The target was the monooxygenase YcnE, with this sequence: MIYVVATLTIKPETRAEFIAAATACIKETRKEPGNIAYDLHESVTDHSKMVFVEQWENAEALVPHRTAEHMKTFGRVAVKCMVAPPRIEVITPDKVDVR

The starting binder was a 126-residue nanobody: EVQLVESGGGLVQPGGSLRLSCAASGFTFVGSTMYWVRQAPGKGLEWVATILTYPFFKYYVDSVKGRFTISRDNAKKSLYLQMNSLRAEDTAVYYCARLAENSRYPPYTVEAIDYRGQGTLVTVSS

Here is the predicted structure of the unmutated complex.
């Protein structure tokens, strides 16, 4: 089981376009085998900062995701909206302790 | 063991094109961010292009934008650099390289690299 945290910084004027594209991408991603959770979060203290928080069964599930058609479609929009390269962290947790 | 083997370099006239290839082995290629870097004679290493694990994220040094295209084929574990409209200043040894695990550097700097190949020479001359 793995987590992915993808942090994107977007142009403020493209916020609505970015969120619309991300919403469509989220819907399709949640249908992918091995996706456990997938959602976009906006920072309340920096509205240009958008963070995907994802949970996948394993790293193998990410392989088809990276080149899926809905990801390509999202990528075409996202690249135009971003001011900097994304930071993508793939996390293999030692332990998850739910409280 | 990590291996990166570049090919496709050669002598070409200004305005010409070359396609560089890099064969990768010994690591999970599909999960790795990949780079092209170059070293001109008597100069330091220069970052040229990066392609992330999500291949639509591609980044280039300004001097090559619109002329060079980085791409990857995960099934063949191969990285490519299509170089068009070559100029004399593009003369260098070109290296295929990989992002270090847990790098704190941005994925578009030479400081982020942990492995590179032996290089392939590109000479652009009249």
């Amino acid at each position: 089981m793995i987590y992915v945290v993808a942090t994107l910084t977007i142009k403020p004027e493209t916020r609505a376009e970015f969120i619309a594209a991300a919403t469509a991408c989220i819907k399709e991603t949640r249908k992918e085998p091995g996706n456990i959770a997938y959602d976009l979060h906006e920072s309340v203290t920096d509205h240009s900062k958008m963070v995907f928080v994802e949970q996948w069964e394993n790293a193998e599930a990410l392989v088809p995701h990276r080149t899926a058609e809905h990801m390509k479609t999202f990528g075409r929009v996202a690249v135009k909206c971003m001011v900097a390269p994304p930071r993508i962290e793939v996390i293999t947790p030692d332990k998850v302790d739910v409280r | 063991e990590v291996q990166l083997v570049e090919s496709g370099g050669g002598l070409v006239q200004p305005g010409g094109s070359l396609r560089l290839s890099c064969a990768a082995s010994g690591f999970t290629f599909v999960g790795s961010t990949m780079y092209w870097v170059r070293q001109a004679p008597g100069k330091g290493l220069e970052w040229v292009a990066t392609i992330l694990t999500y291949p639509f994220f591609k980044y280039y040094v300004d001097s090559v934008k619109g002329r060079f295209t980085i791409s990857r084929d995960n099934a063949k574990k191969s990285l490519y650099l299509q170089m068009n409209s070559l100029r004399a200043e593009d003369t260098a040894v070109y290296y295929c390289a990989r992002l270090a695990e847990n790098s704190r550097y941005p994925p578009y700097t030479v400081e982020a690299i942990d492995y590179r190949g032996q290089g392939t020479l590109v000479t652009v001359s009249s």

The site on YcnE combined a helical stretch (V63, H65, R66, M71, G75 and V79) with a loop (M82, P85 and P86) leading into a strand at I88. The nanobody met this largely nonpolar surface mainly through CDR2, the second of its three binding loops, using L52, T53, Y54, F56, F57 and Y59. Its V30 in CDR1 and Y108 in CDR3 also made contact.

Every structure and binding effect described here was predicted by computation, not measured. Numbering is sequential along each chain and follows no antibody scheme. All changes were made in the binder, each variant being built on the running best, initially the starting design.

## Variant 1: positions 31 and 59

This variant changed G to A at position 31, which grazed target R66, and Y to H at position 59, which rested against target P85 and P86. The predicted affinity trailed that of the running best, and neither change was kept. A31 still only brushed R66, while H59 held P85 but lost P86. The smaller, more polar ring may have covered the prolines less well, though the alanine could share the blame.

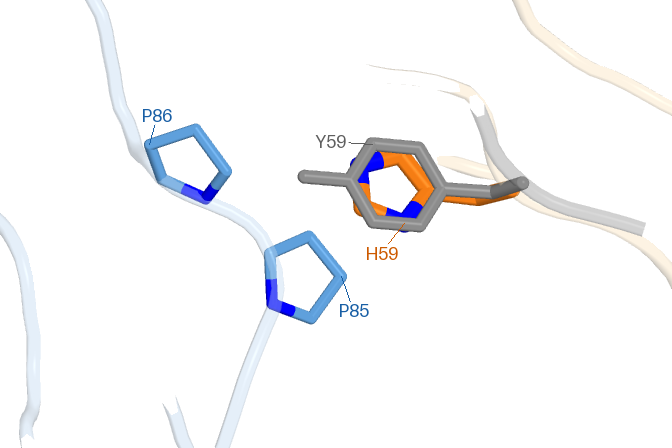
Y to H at position 59 beside target P85 and P86, with the old side chain gray, the new one orange and target residues blue. The close-ups each come from a single predicted structure, whose polar contacts are dashed; the discussion ignores those that don't recur across predictions.

## Variant 2: position 52

The change was L to Y at position 52, where leucine touched target P86. Versus the running best, this variant was predicted to be the stronger binder, and it took over that role. Y52 lay against target P86 and I88 and hydrogen-bonded to the backbone of P86, while binder T53 gained a hydrogen bond to target R66. Tyrosine probably suited this spot because its ring covered nonpolar surface while its hydroxyl could satisfy an exposed backbone group.

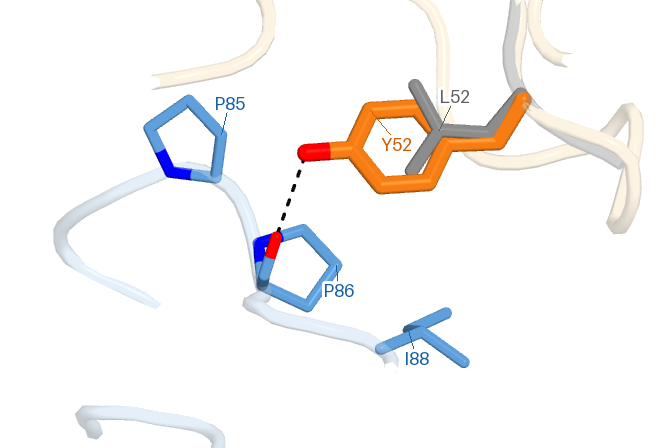
L to Y at position 52, with target P85, P86 and I88.

## Variant 3: position 104

R to Y at position 104 altered a CDR3 residue with no lasting target contact. Built from the running best, the variant was modelled as a far weaker binder and was dropped. It could not be placed reliably on the target, and the contacts do not explain why.

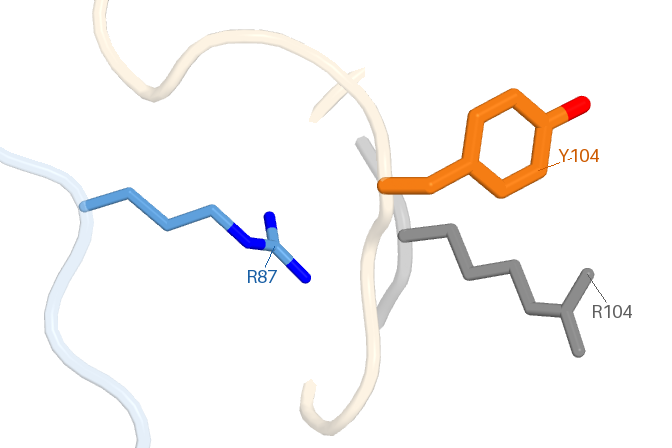
R to Y at position 104, with target R87.

## Variant 4: positions 54 and 57

Y to N at position 54 came with F to L at position 57. Y54 had lain against target H65, R66, M71 and I88, and F57 against target V79, M82, P86 and I88. The prediction left the running best as much the better binder, so it stayed. No convincing bound arrangement emerged. Losing two rings probably stripped away much of the buried surface, but their separate costs could not be read here.

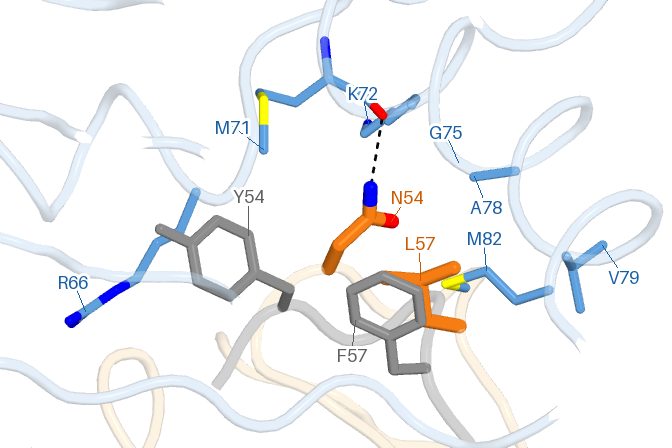
Y to N at position 54 and F to L at position 57, with target residues including R66, M71, V79 and M82.

## Variant 5: positions 56 and 108

F to L at position 56 replaced a ring touching target M71 and G75, and Y to L at position 108 replaced one touching target P85. Compared with the running best, the pair was predicted to reduce affinity sharply and was discarded. The binder's placement became uncertain. Leucine is hydrophobic but lacks a flat face, which may matter over a helix glycine such as G75, although neither change was tested alone.

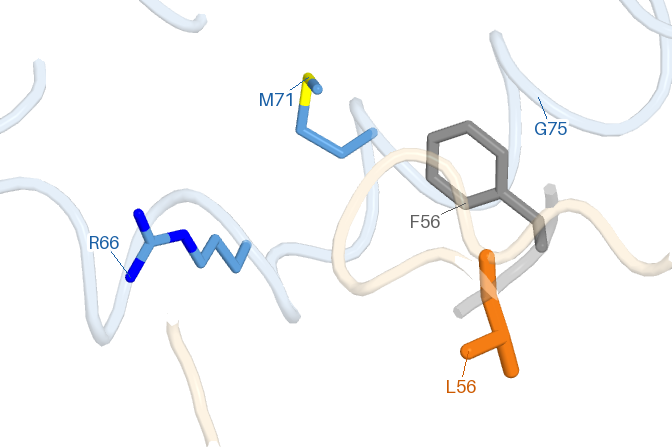
F to L at position 56, with target R66, M71 and G75.

## Variant 6: position 54

Y to Q at position 54 exchanged the ring lying among target H65, R66, M71 and I88 for a flexible amide. The takeaway was that predicted binding deteriorated greatly, so tyrosine stayed. No dependable complex was obtained. This single change suggested that the nanobody relied on a broad ring bridging the target's helix and strand.

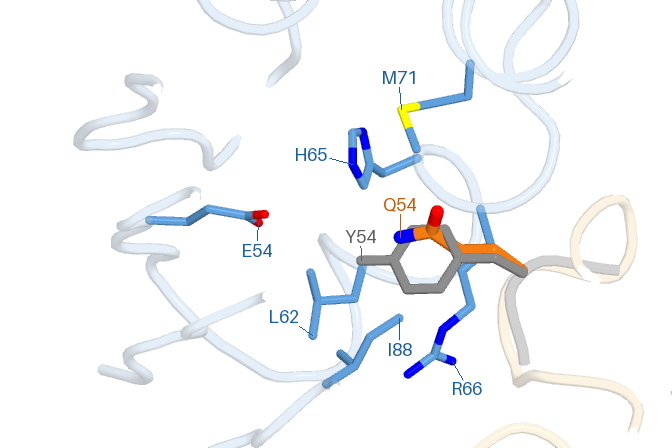
Y to Q at position 54, with target residues including H65, R66, M71 and I88.

## Variant 7: position 30

V to G at position 30 removed the CDR1 side chain that touched target V63. The computed affinity fell below that of the running best, and valine was retained. The G30 backbone hydrogen-bonded to target R66, but binder T53 lost its own bond to that arginine. In effect, one hydrogen bond replaced another, apparently leaving nothing to pay for the lost nonpolar contact.

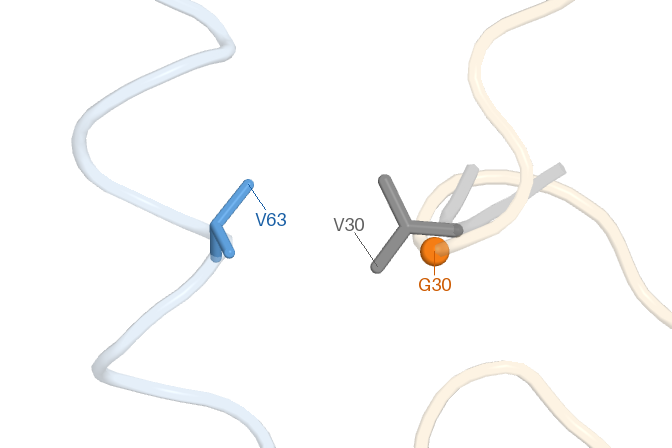
V to G at position 30, with target V63.

## Variant 8: position 53

T to W at position 53 replaced a threonine that both touched and hydrogen-bonded to target R66. Versus the running best, this variant was expected to bind far more weakly and was set aside. It had no trustworthy position on the target. The large indole probably demanded more room than this part of CDR2 could offer.

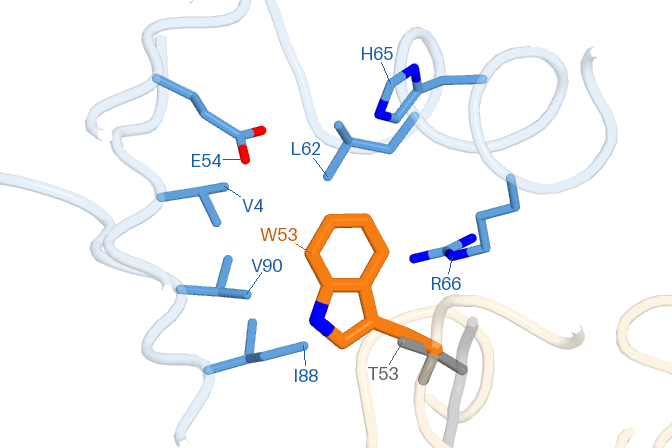
T to W at position 53, with target residues including H65, R66, I88 and V90.

## Variant 9: position 54

Y to R at position 54 put a positive charge where the ring met target H65, R66, M71 and I88. Toward the target, this variant was a much weaker predicted binder than the running best, and it was not kept. Its binding geometry was unresolved. As with glutamine, a flexible polar chain seemed a poor substitute for the ring, and repulsion from R66 may have added to the cost.

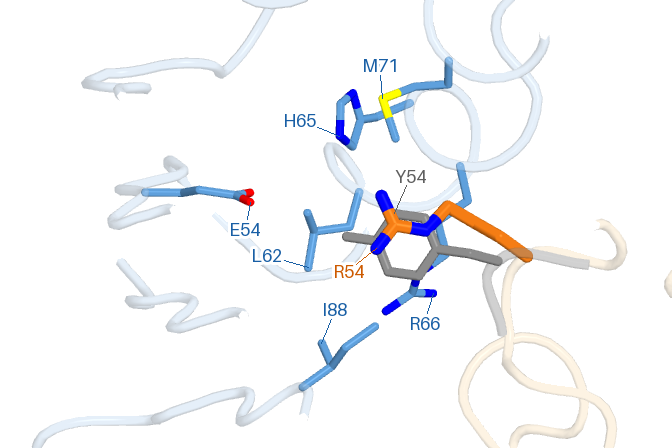
Y to R at position 54, laid onto the earlier design's pose, with target residues including H65, R66, M71 and I88.

## Variant 10: position 55

P to E at position 55 changed a CDR2 proline that rested on target T67 in the running best. With this change, the running best was outperformed in predicted binding, and E55 was carried forward. The glutamate made no persistent target contact, so direct contacts do not explain the gain. A more accommodating backbone or longer-range attraction to target R66 might have contributed.

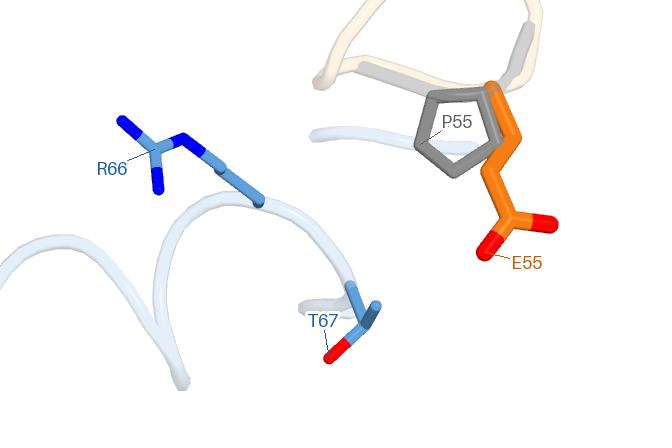
P to E at position 55, with target R66 and T67.

## Variant 11: position 53

T to D at position 53 introduced an acid where threonine leaned on and hydrogen-bonded to target R66. Compared with the running best, it was predicted to reduce affinity and was rejected. D53 touched R66 and formed a salt bridge with it, but binder V30 came away from target V63. That loss, along with the cost of removing water from a charged group, may have outweighed the salt bridge.

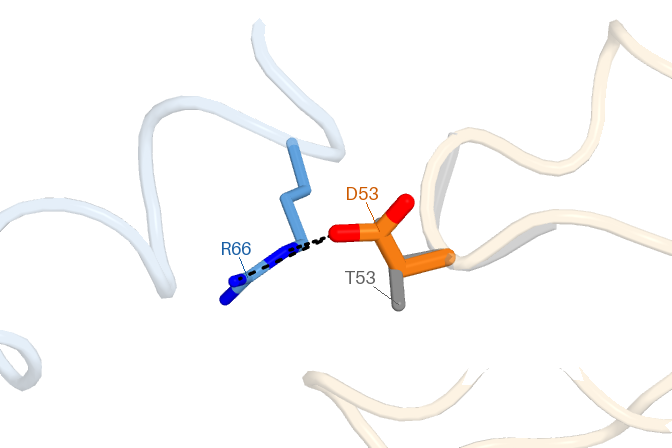
T to D at position 53, with target R66.

## Variant 12: position 101

E to R at position 101 reversed the charge of a CDR3 residue that had no stable partner on the target. Predicted binding held about steady, and the running best kept E101. Arginine found no regular partner either, consistent with a position outside the interface.

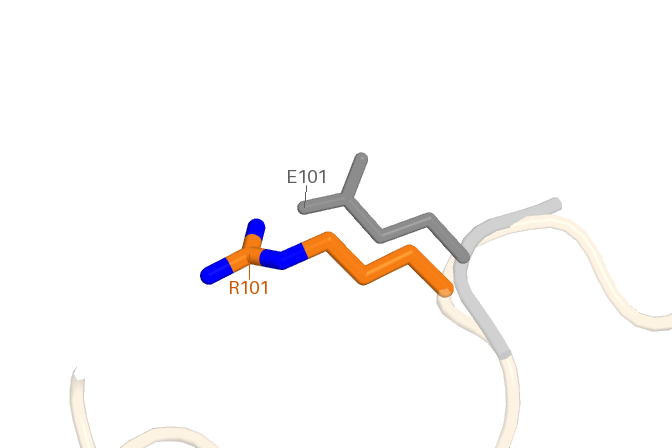
E to R at position 101, with no target residue close enough to draw.

## Variant 13: positions 53 and 108

T to P at position 53 was paired with Y to T at position 108. T53 had touched and hydrogen-bonded to target R66, and Y108 had lain on target P85. The predicted affinity exceeded that of the running best, and both changes were carried forward. P53 met R66 without the hydrogen bond, T108 only skimmed P85, and binder F57 lost target I88. These thinner contacts do not account for the gain. Proline may have steadied CDR2 in a useful shape, but neither change can be credited alone.

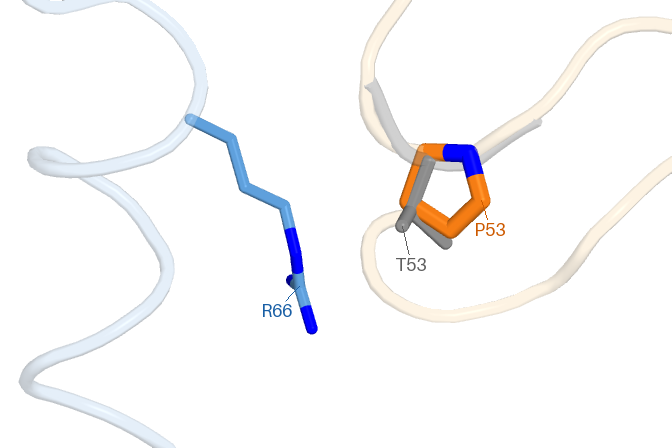
T to P at position 53, with target R66.

## Variant 14: position 57

F to M at position 57 replaced the ring seated against target V79, M82 and P86. Versus the running best, this was predicted to be by far the weaker binder, so F57 remained. Methionine reached only P86. Binder Y52 gained target P85, while binder Y54 lost target H65. A rigid ring probably spanned the target's helix and loop in a way that a slender chain could not.

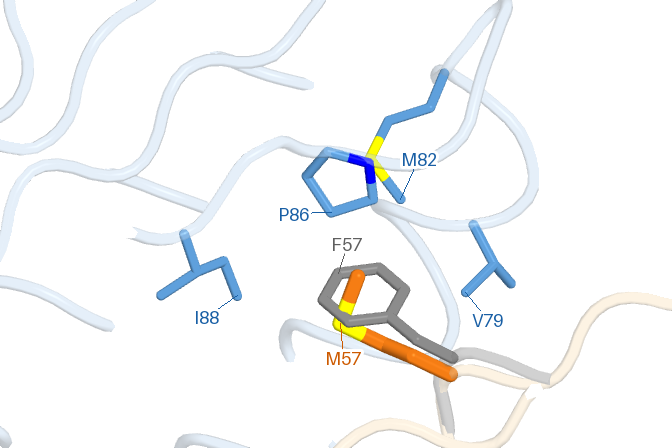
F to M at position 57, with target V79, M82, P86 and I88.

## Variant 15: position 53

P to I at position 53 exchanged the proline lying against target R66 for a branched side chain. The variant was modelled as a much weaker binder than the running best, and proline stayed. I53 still touched R66, but binder V30 lost target V63, as it had with aspartate here. Extra bulk or the loss of proline's constraint may have shifted how the loops sat.

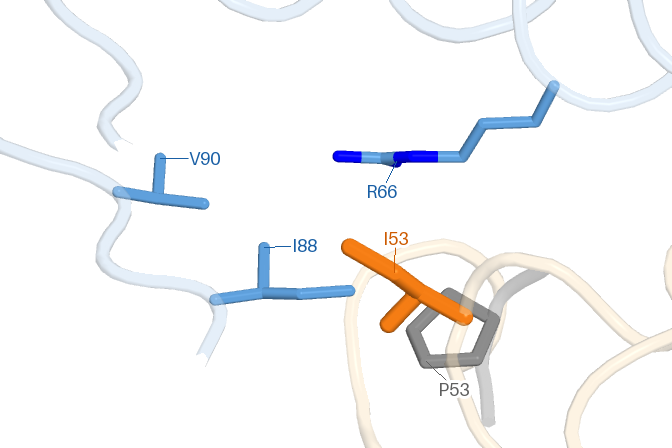
P to I at position 53, with target R66, I88 and V90.

## Variant 16: positions 56 and 57

F to N at position 56 accompanied F to L at position 57. The first ring had covered target M71 and G75, and the second target V79, M82 and P86. The running best remained the better predicted binder by a wide margin and was retained. The variant settled into no credible complex, plausibly because two adjacent rings had left a hydrophobic patch, though the effects could not be separated.

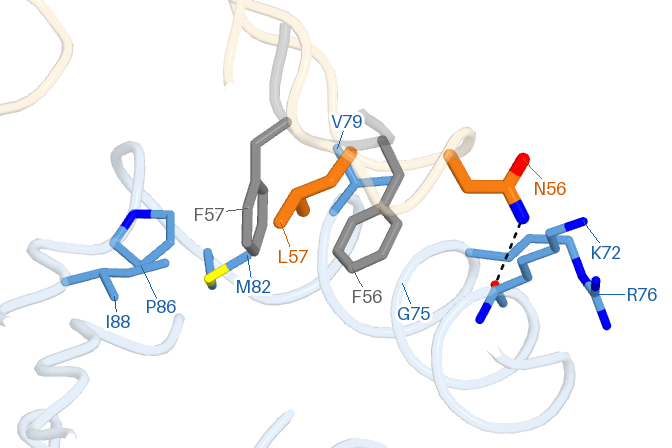
F to N at position 56 and F to L at position 57, with target residues including G75, V79, M82 and P86.

## Variant 17: position 109

T to D at position 109 added a charge at a CDR3 position without sustained target contact. Compared with the running best, it was predicted to roughly preserve affinity, and it was not adopted. D109 also stayed clear of the target, which probably explains the tolerance.

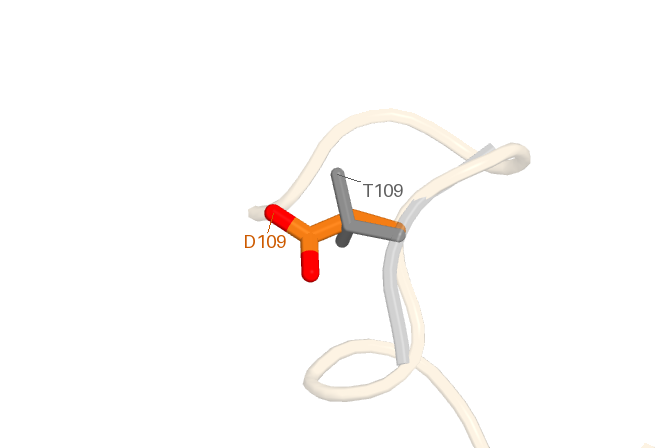
T to D at position 109, with no target residue near enough to show.

## Variant 18: position 30

V to W at position 30 enlarged the side chain touching target V63. Here computed binding deteriorated, so valine stayed. W30 reached target A59, V63 and R66, and binder P107 picked up target P85. The added contacts do not explain the decline, but taken with the glycine result, it suggested that a modest nonpolar side chain fitted best.

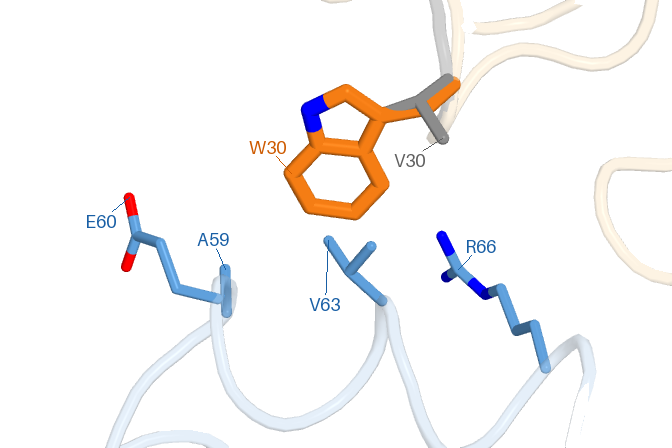
V to W at position 30, with target A59, E60, V63 and R66.

## Variant 19: positions 52 and 108

Y to I at position 52 was combined with T to Y at position 108. Y52 had touched target P86 and I88 and bonded to the P86 backbone, while T108 had grazed target P85. The predicted affinity fell far short of the running best's, and neither change was kept. I52 touched only P86, without the hydrogen bond, and binder V30 lost target V63. The restored Y108 lay on P85, and binder F57 gained target G75. Losing Y52 was the likelier cause given variant 2, although this pair did not isolate it.

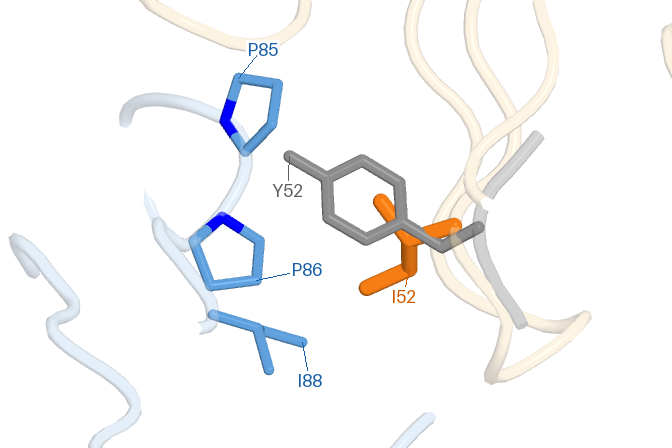
Y to I at position 52, with target P85, P86 and I88.

## What the target favored

The overall best was variant 13, predicted to bind far better than the start. It carried L to Y at position 52, T to P at position 53, P to E at position 55 and Y to T at position 108, and its interface was modelled with confidence.

Its sequence was: EVQLVESGGGLVQPGGSLRLSCAASGFTFVGSTMYWVRQAPGKGLEWVATIYPYEFFKYYVDSVKGRFTISRDNAKKSLYLQMNSLRAEDTAVYYCARLAENSRYPPTTVEAIDYRGQGTLVTVSS

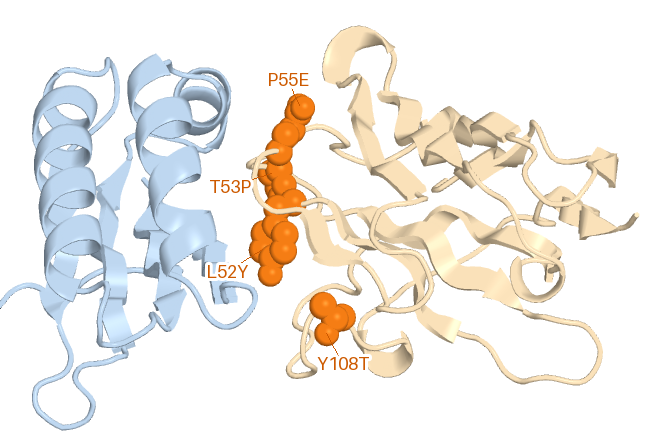
The final complex, with the target pale blue, the binder pale orange and the side chains that differ from the start as orange spheres.

The predictions favored an aromatic CDR2 face. Binder Y54 lay among target H65, R66, M71 and I88, binder F57 spanned target V79, M82 and P86, and binder Y52 combined nonpolar contact with a hydrogen bond to the target's P86 backbone. Single changes supported each of these rings. The case for binder F56 over target M71 and G75, and binder Y59 over target P85 and P86, rested on paired changes.

Around that face, the predictions favored valine at binder position 30, glutamate over proline at 55, and a compact, uncharged residue at 53, with proline there doing best in company with threonine at 108. Charge changes at 101 and 109 made little difference. The predictions argued against replacing the CDR2 rings with smaller or flexible side chains, adding bulk at 30 or 53, removing the side chain at 30, placing aspartate at 53 despite its salt bridge, and exchanging binder R104 for tyrosine.